The target is the ribonuclease P protein component: MLPSKSRLKTSFFRSESKKYKKRVWGKNIVLSFEKGSGQLKAGVVVSKKIAALATRRNRIKRMIYESLRGYQDKLNGDLVIIVKEDLADLKKAEVEKILQPLLKKLI

The starting nanobody, numbered sequentially along the chain: QVQLQESGGGLVQPGGSLRLSCAASGSDFETLIMGWYRQAPGKQRELVAAILTESIINYADSVKGRFTISRDNAKNTVYLQMNSLKPEDTAVYYCTADDPLRRKFYWGQGTQVTVSS

A model of the two together, with the target as the first chain:
Amino acid sequence: MLPSKSRLKTSFFRSESKKYKKRVWGKNIVLSFEKGSGQLKAGVVVSKKIAALATRRNRIKRMIYESLRGYQDKLNGDLVIIVKEDLADLKKAEVEKILQPLLKKLI
Amino acid sequence: QVQLQESGGGLVQPGGSLRLSCAASGSDFETLIMGWYRQAPGKQRELVAAILTESIINYADSVKGRFTISRDNAKNTVYLQMNSLKPEDTAVYYCTADDPLRRKFYWGQGTQVTVSS
Repeated sequence: MLPSKSRLKTSFFRSESKKYKKRVWGKNIVLSFEKGSGQLKAGVVVSKKIAALATRRNRIKRMIYESLRGYQDKLNGDLVIIVKEDLADLKKAEVEKILQPLLKKLI
Repeated sequence: QVQLQESGGGLVQPGGSLRLSCAASGSDFETLIMGWYRQAPGKQRELVAAILTESIINYADSVKGRFTISRDNAKNTVYLQMNSLKPEDTAVYYCTADDPLRRKFYWGQGTQVTVSS
């Protein structure tokens, strides 16, 4: 699981320059990454429209944060992950299979 | 297909406060990166603040500690509380929405803020 200190809190969207911002669009997930010099900080957005129950939204977020384990040394900057479908019924391994090819496009 | 309506601009004395509001329609508001830009006469537009969630916020250095961005997802509205206003804050303030899902960036029509004695 990605440590809580590596999760986004404040200081997001530091630059208007598209030179340092990259987006990757997948079927279930959009990644928005702003390259920087610091360690990876990530935030996950699951809207109530995607999953109405908070327990489902929290499960989706947790699986995604767990799937980012191992990328802390491979990505430097701020990563926002926007979920497009309710993934709460998936297993962690299935979420990893969705995320890994998208994350590799950022390296 | 996001529409943005700003309000709350006006004339205020140095050291005063204003609160800007921006109502958004036409998309899933929770997934929008909401923000405020400003443009002073003769200058380029500059980012003032951006917000994705109540915990994911960015400010321009020139406004840190004086301005606070917030959002109310139930009302599809973003706010900019501007305190300790200075003459150099005088500008047209634009609400913005960055929609990563639709690959679109939207601008409001702007609201004038004037800080003058």

All structures and outcomes here were predicted by computer, and binding was never measured.

## Candidate 1: T53K and S55N

The CDR2 edits T53K and S55N were predicted to be deleterious. Both original residues only grazed the target. N55 gained a backbone hydrogen bond with target T10, but K53 sat near target K61, and repulsion between the lysines may have outweighed that gain.

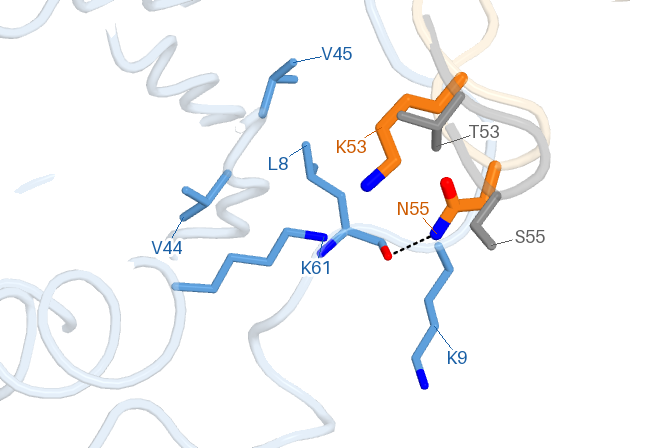
T53K and S55N near target L8, K9, V45 and K61, with old side chains gray, new ones orange and target residues blue. The close-ups each come from a single predicted structure, whose polar contacts are dashed; the description keeps to bonds found in a majority of the models.

## Candidate 2: P100F and R103N

With P100F and R103N in CDR3, the nanobody was predicted to bind more weakly. F100 reached further across the target's strands, adding V30, S32 and V80, but lost the proline's backbone hydrogen bond to target W25. N103 hardly met W25, where R103 had rested. A looser hold on that tryptophan was a plausible cause.

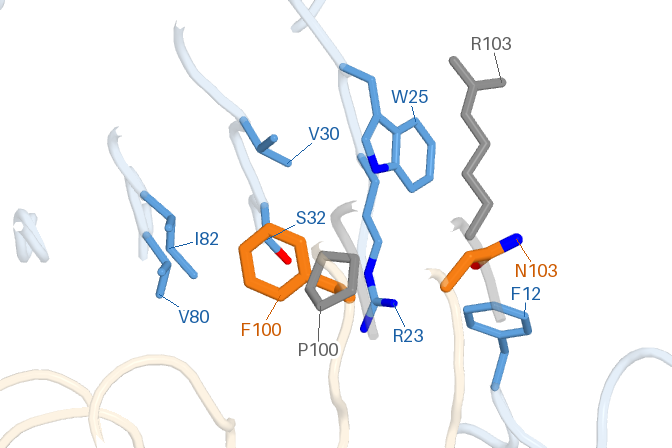
P100F and R103N with target R23, W25, V30, S32, V80 and I82.

## Candidate 3: E30R and I57L

Combining E30R in CDR1 with I57L in CDR2 was predicted to be severely damaging. E30 had lain against target S47 and K48, hydrogen bonding to the latter's backbone, while I57 had paired backbones with target S11. The new complex could not be placed reliably, so repulsion between arginine and the lysine-rich target loop remained only a guess.

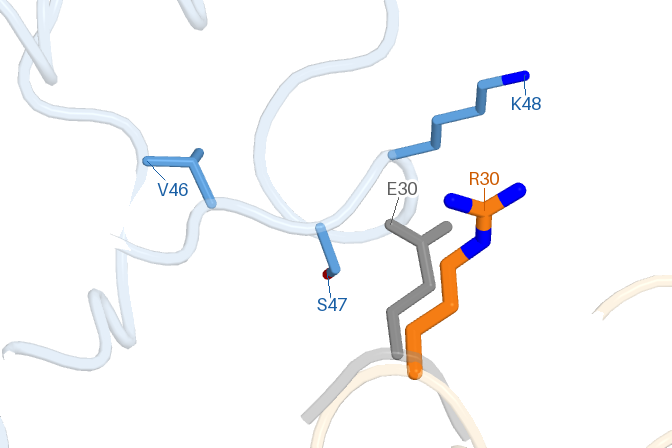
E30R beside target V46, S47 and K48.

## Candidate 4: I56M and N58K

The CDR2 pair I56M and N58K was predicted to be beneficial, and this candidate became the parent sequence. The old residues had engaged target F12 and F13. In a shifted pose, M56 lay on target strand residues A42 and G43, and K58 formed a salt bridge with target E34. A flexible hydrophobic chain and a complementary charge could each have helped.

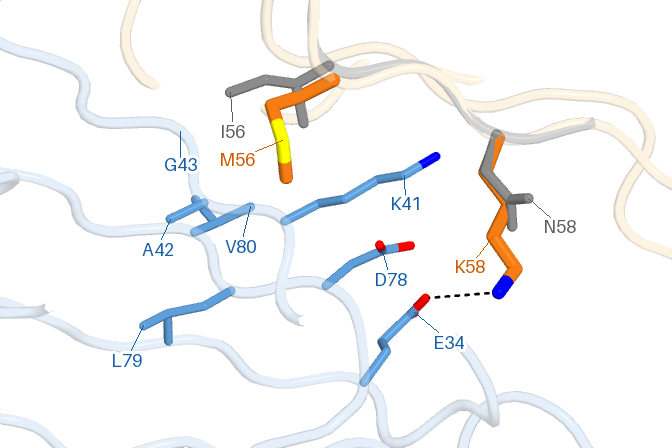
I56M and N58K near target E34, A42 and G43, with the old binder overlaid on the new pose.

## Candidate 5: L101W

L101W in CDR3 gave a nanobody predicted to bind more tightly, and the edit was carried forward. Leucine had touched target V30, I82 and K84, whereas tryptophan covered W25, N28, I29, V30 and K84. The broad indole ring probably filled this patch better. As the pose adjusted, binder S55 also gained a backbone hydrogen bond to target K41.

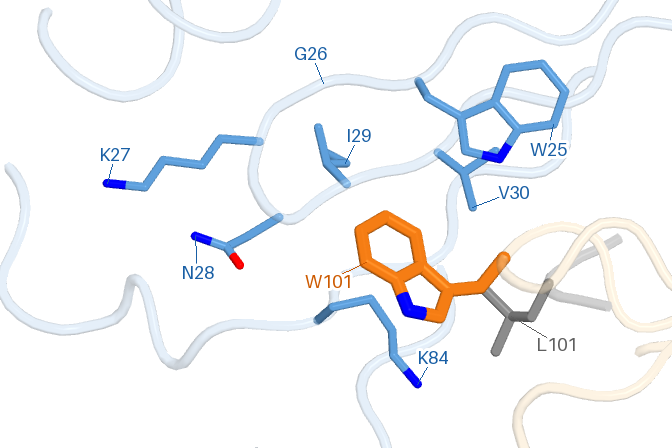
L101W among target W25, N28, I29, V30 and K84.

## Candidate 6: I33V

I33V in CDR1 was predicted to be strongly deleterious. Isoleucine had only brushed target R23, while valine met target F13 in a shifted pose. Binder P100 lost target V30 and binder M56 gained target V80, but these changes did not readily explain so large a penalty.

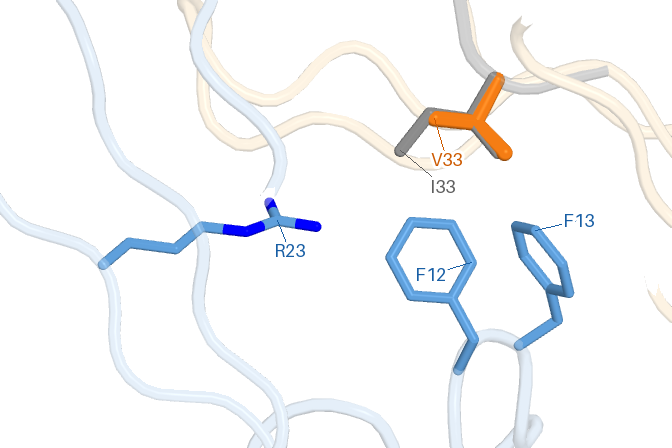
I33V with target F12, F13 and R23.

## Candidate 7: S55N

On its own, S55N was predicted to be neutral and was not kept. Either residue hydrogen bonded to target K41 through its own backbone, which needs no particular side chain. This cast further suspicion on T53K in candidate 1, although the parent sequence had since changed.

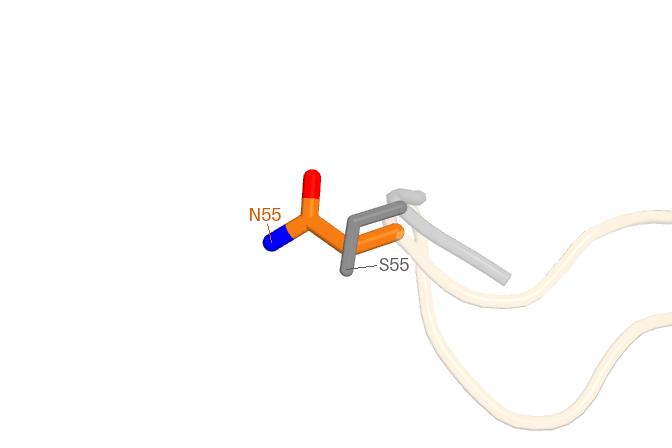
S55N, with no target residue near enough to draw.

## Candidate 8: W101F and R103G

The candidate carrying W101F and R103G was predicted to bind more weakly. F101 retained most of the tryptophan's neighbors and made a backbone hydrogen bond to target W25, but no longer packed against it. G103 likewise gave up the arginine's packing there. Uncovering W25 may have been the cost, though neither edit was tested alone.

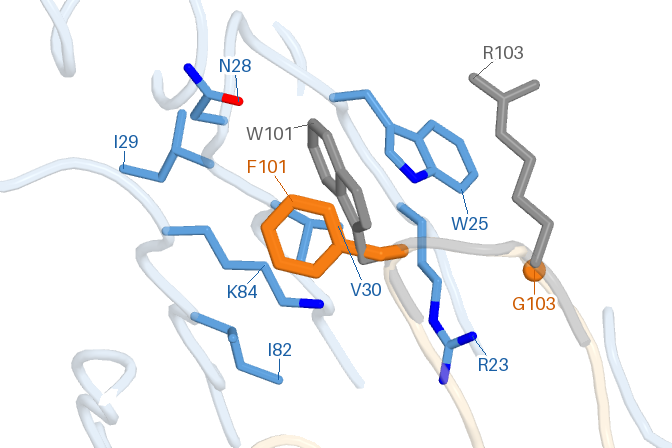
W101F and R103G near target W25, N28, I29, V30 and K84.

## Candidate 9: I33V and R103N

Together, I33V and R103N were predicted to be advantageous, and both entered the parent sequence. Position 33 went from skimming target R23 to packing against target V80. N103 kept the arginine's contact with target W25 and added a hydrogen bond to target R23. The pose moved, bringing binder L52 onto target G43 and binder M56 onto target A42 and V80.

Only R103N separated this candidate from candidate 6, so it made the difference when valine was present, perhaps by offering target R23 a neutral partner in place of another positive charge. Yet it had also appeared in the unfavorable pair with P100F, so its value may have depended on context.

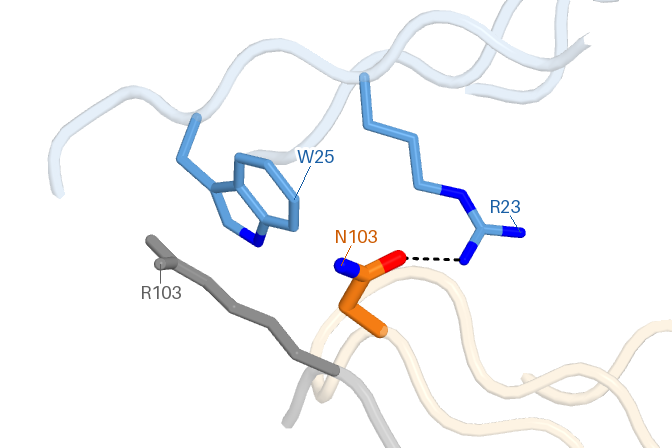
R103N with target R23 and W25.

## Candidate 10: F105W

F105W in CDR3 was predicted to be tolerated, without a gain, and the parent sequence stood. Phenylalanine had no consistent target contact, and tryptophan reached target K18. Leaning on a flexible lysine apparently added little.

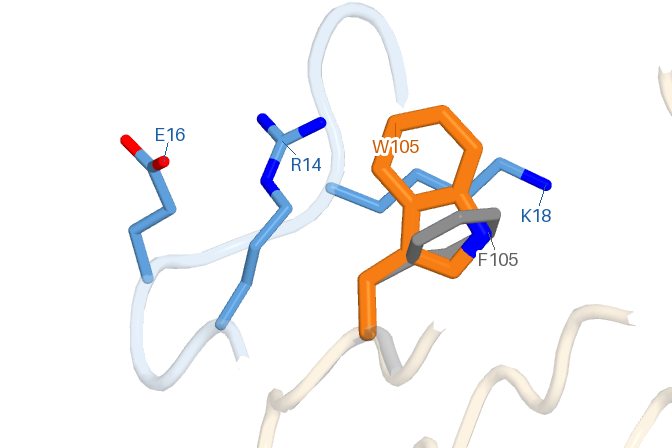
F105W near target R14, E16 and K18, with the old binder overlaid on the new pose.

## Candidate 11: K58T

The single edit K58T was predicted to be damaging. In the parent sequence, K58 formed salt bridges with both target E34 and D78. Threonine instead hydrogen bonded to target S11 and touched F12 and F13, as nearby binder residues also moved onto those rings. The new contacts seemingly could not replace the charge pairing.

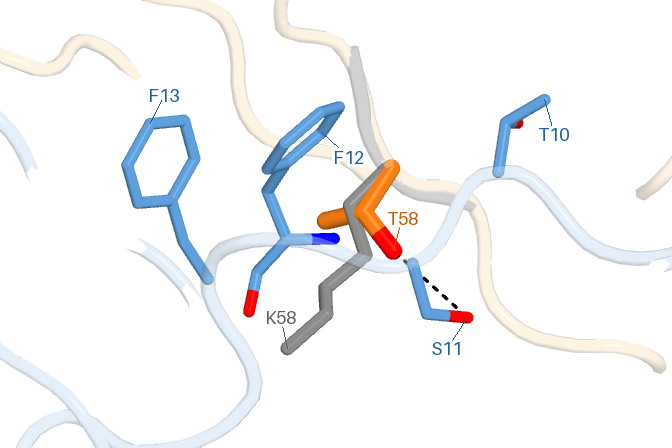
K58T near target S11, F12 and F13, with the old binder overlaid on the new pose.

## Candidate 12: L52M and K104Y

L52M in CDR2 plus K104Y in CDR3 was predicted to be deleterious. Methionine kept the leucine's contacts with target V45 and V80 but lost G43, while position 104 scarcely reached target R23 either way. A poorer fit at 52 was the likelier cause, though the pair left this unproven.

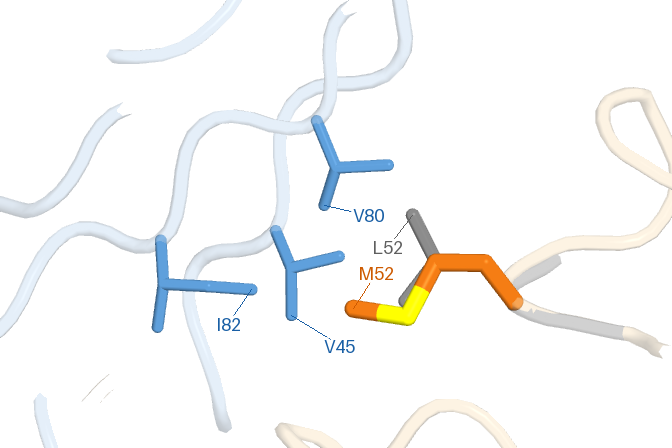
L52M near target V45, V80 and I82, with the old binder overlaid on the new pose.

## Candidate 13: W101Y

After W101Y, the nanobody was predicted to bind more weakly. Tyrosine left the patch around target W25 and hydrogen bonded to the backbones of target V45, S47 and V83. CDR1 rearranged too, with D28 and E30 losing their original hydrogen bonds, although D28 found a new one. Abandoning W25 and disturbing CDR1 probably cost more than the new site returned.

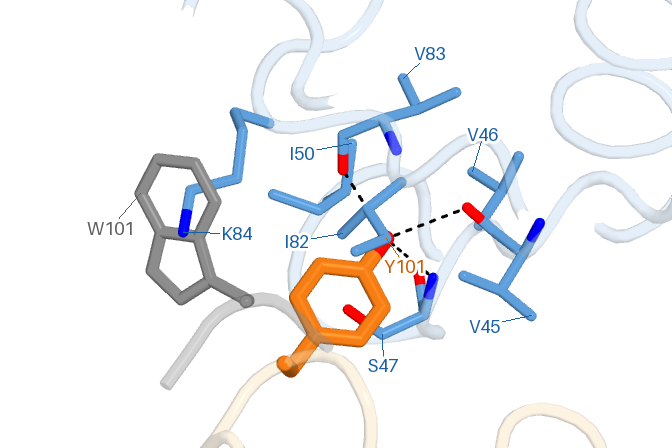
W101Y with target V45, S47, I50, I82, V83 and K84.

## Candidate 14: T31V and L52D

T31V in CDR1 with L52D was predicted to be highly damaging, and no trustworthy pose emerged. T31 had rested on target I82, and L52 on target G43, V45 and V80. Burying a carboxylate on that nonpolar surface would be expensive, but T31V may also have contributed.

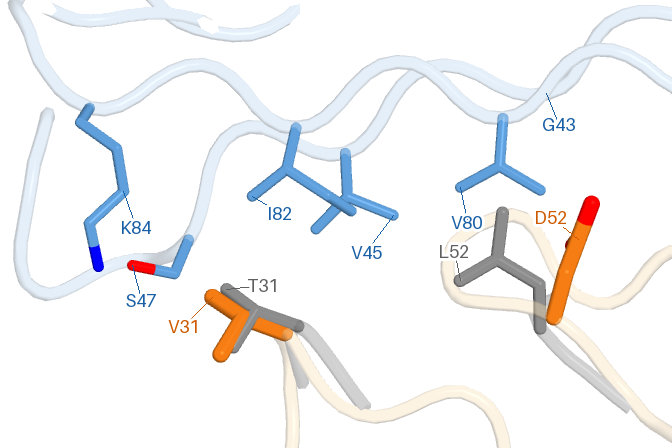
T31V and L52D near target G43, V45, V80 and I82, with the variant overlaid on the earlier pose.

## Candidate 15: D28P and K58V

With D28P in CDR1 and K58V, the candidate was predicted to bind far more weakly. Proline lost the aspartate's hydrogen bond to target S47. Valine exchanged the salt bridges to target E34 and D78 for contact with F13. The shift resembled that with K58T, and losing a CDR1 anchor may have deepened the penalty.

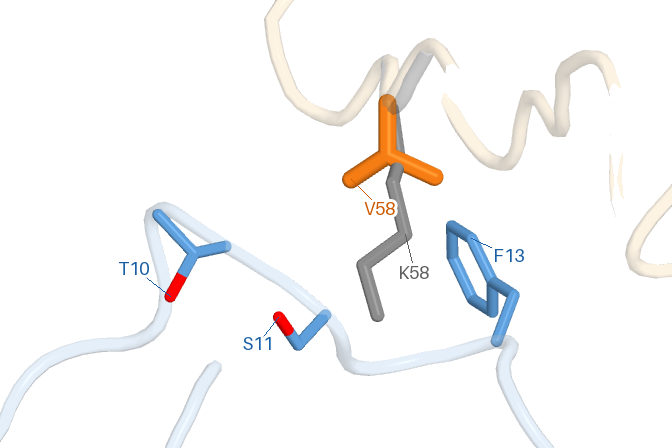
K58V near target T10, S11 and F13, with the old binder overlaid on the new pose.

## Candidate 16: K104H

K104H was predicted to be neutral and was not adopted. Lysine and histidine each made only glancing contact with target R23, suggesting that this position contributed little.

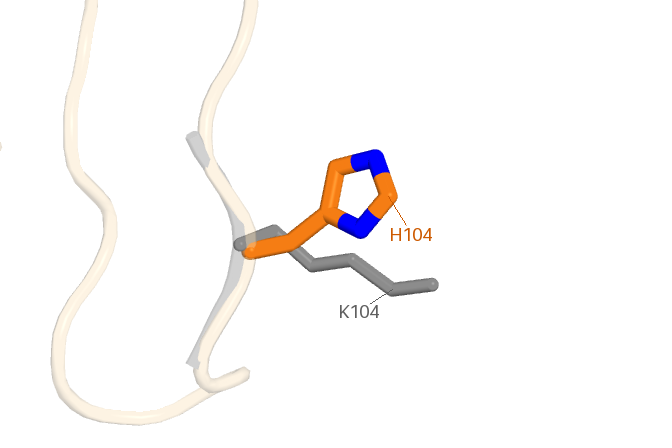
K104H, with no target residue close enough to show.

## The best design and what the predictions favored

Candidate 9 was the best overall. Carrying I33V, I56M, N58K, L101W and R103N, it was predicted to bind far more tightly than the starting nanobody, with a confidently modelled interface.

Its sequence: QVQLQESGGGLVQPGGSLRLSCAASGSDFETLVMGWYRQAPGKQRELVAAILTESMIKYADSVKGRFTISRDNAKNTVYLQMNSLKPEDTAVYYCTADDPWRNKFYWGQGTQVTVSS

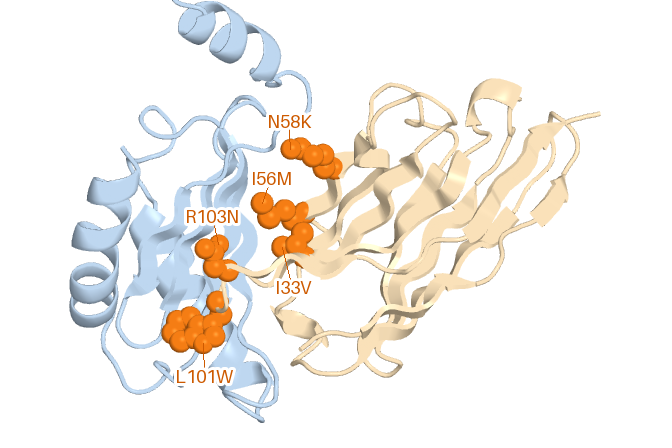
The final complex, with the target pale blue, the binder pale orange and side chains changed from the start as orange spheres.

The predictions favored nonpolar side chains on the target's strands, with binder V33, L52 and M56 gathered around target V80, and binder P100 joining T31 on target I82. At binder position 101 they favored tryptophan, spanning target W25 to K84, over the smaller aromatic rings tried. V33 was favorable only alongside N103, a neutral polar residue touching target R23 and W25.

Around that core, they favored a positive charge at binder position 58 facing target E34 and D78. The best design also retained binder D28 and E30 at the target's S47 and K48 loop, and binder D98, never edited, against target K21 and R23. The patterns to avoid, several inferred from paired edits, were positive charges at binder positions 30 and 53, a buried charge at 52, lost contact with target W25, and trading the salt bridges at 58 for packing on target F12 and F13.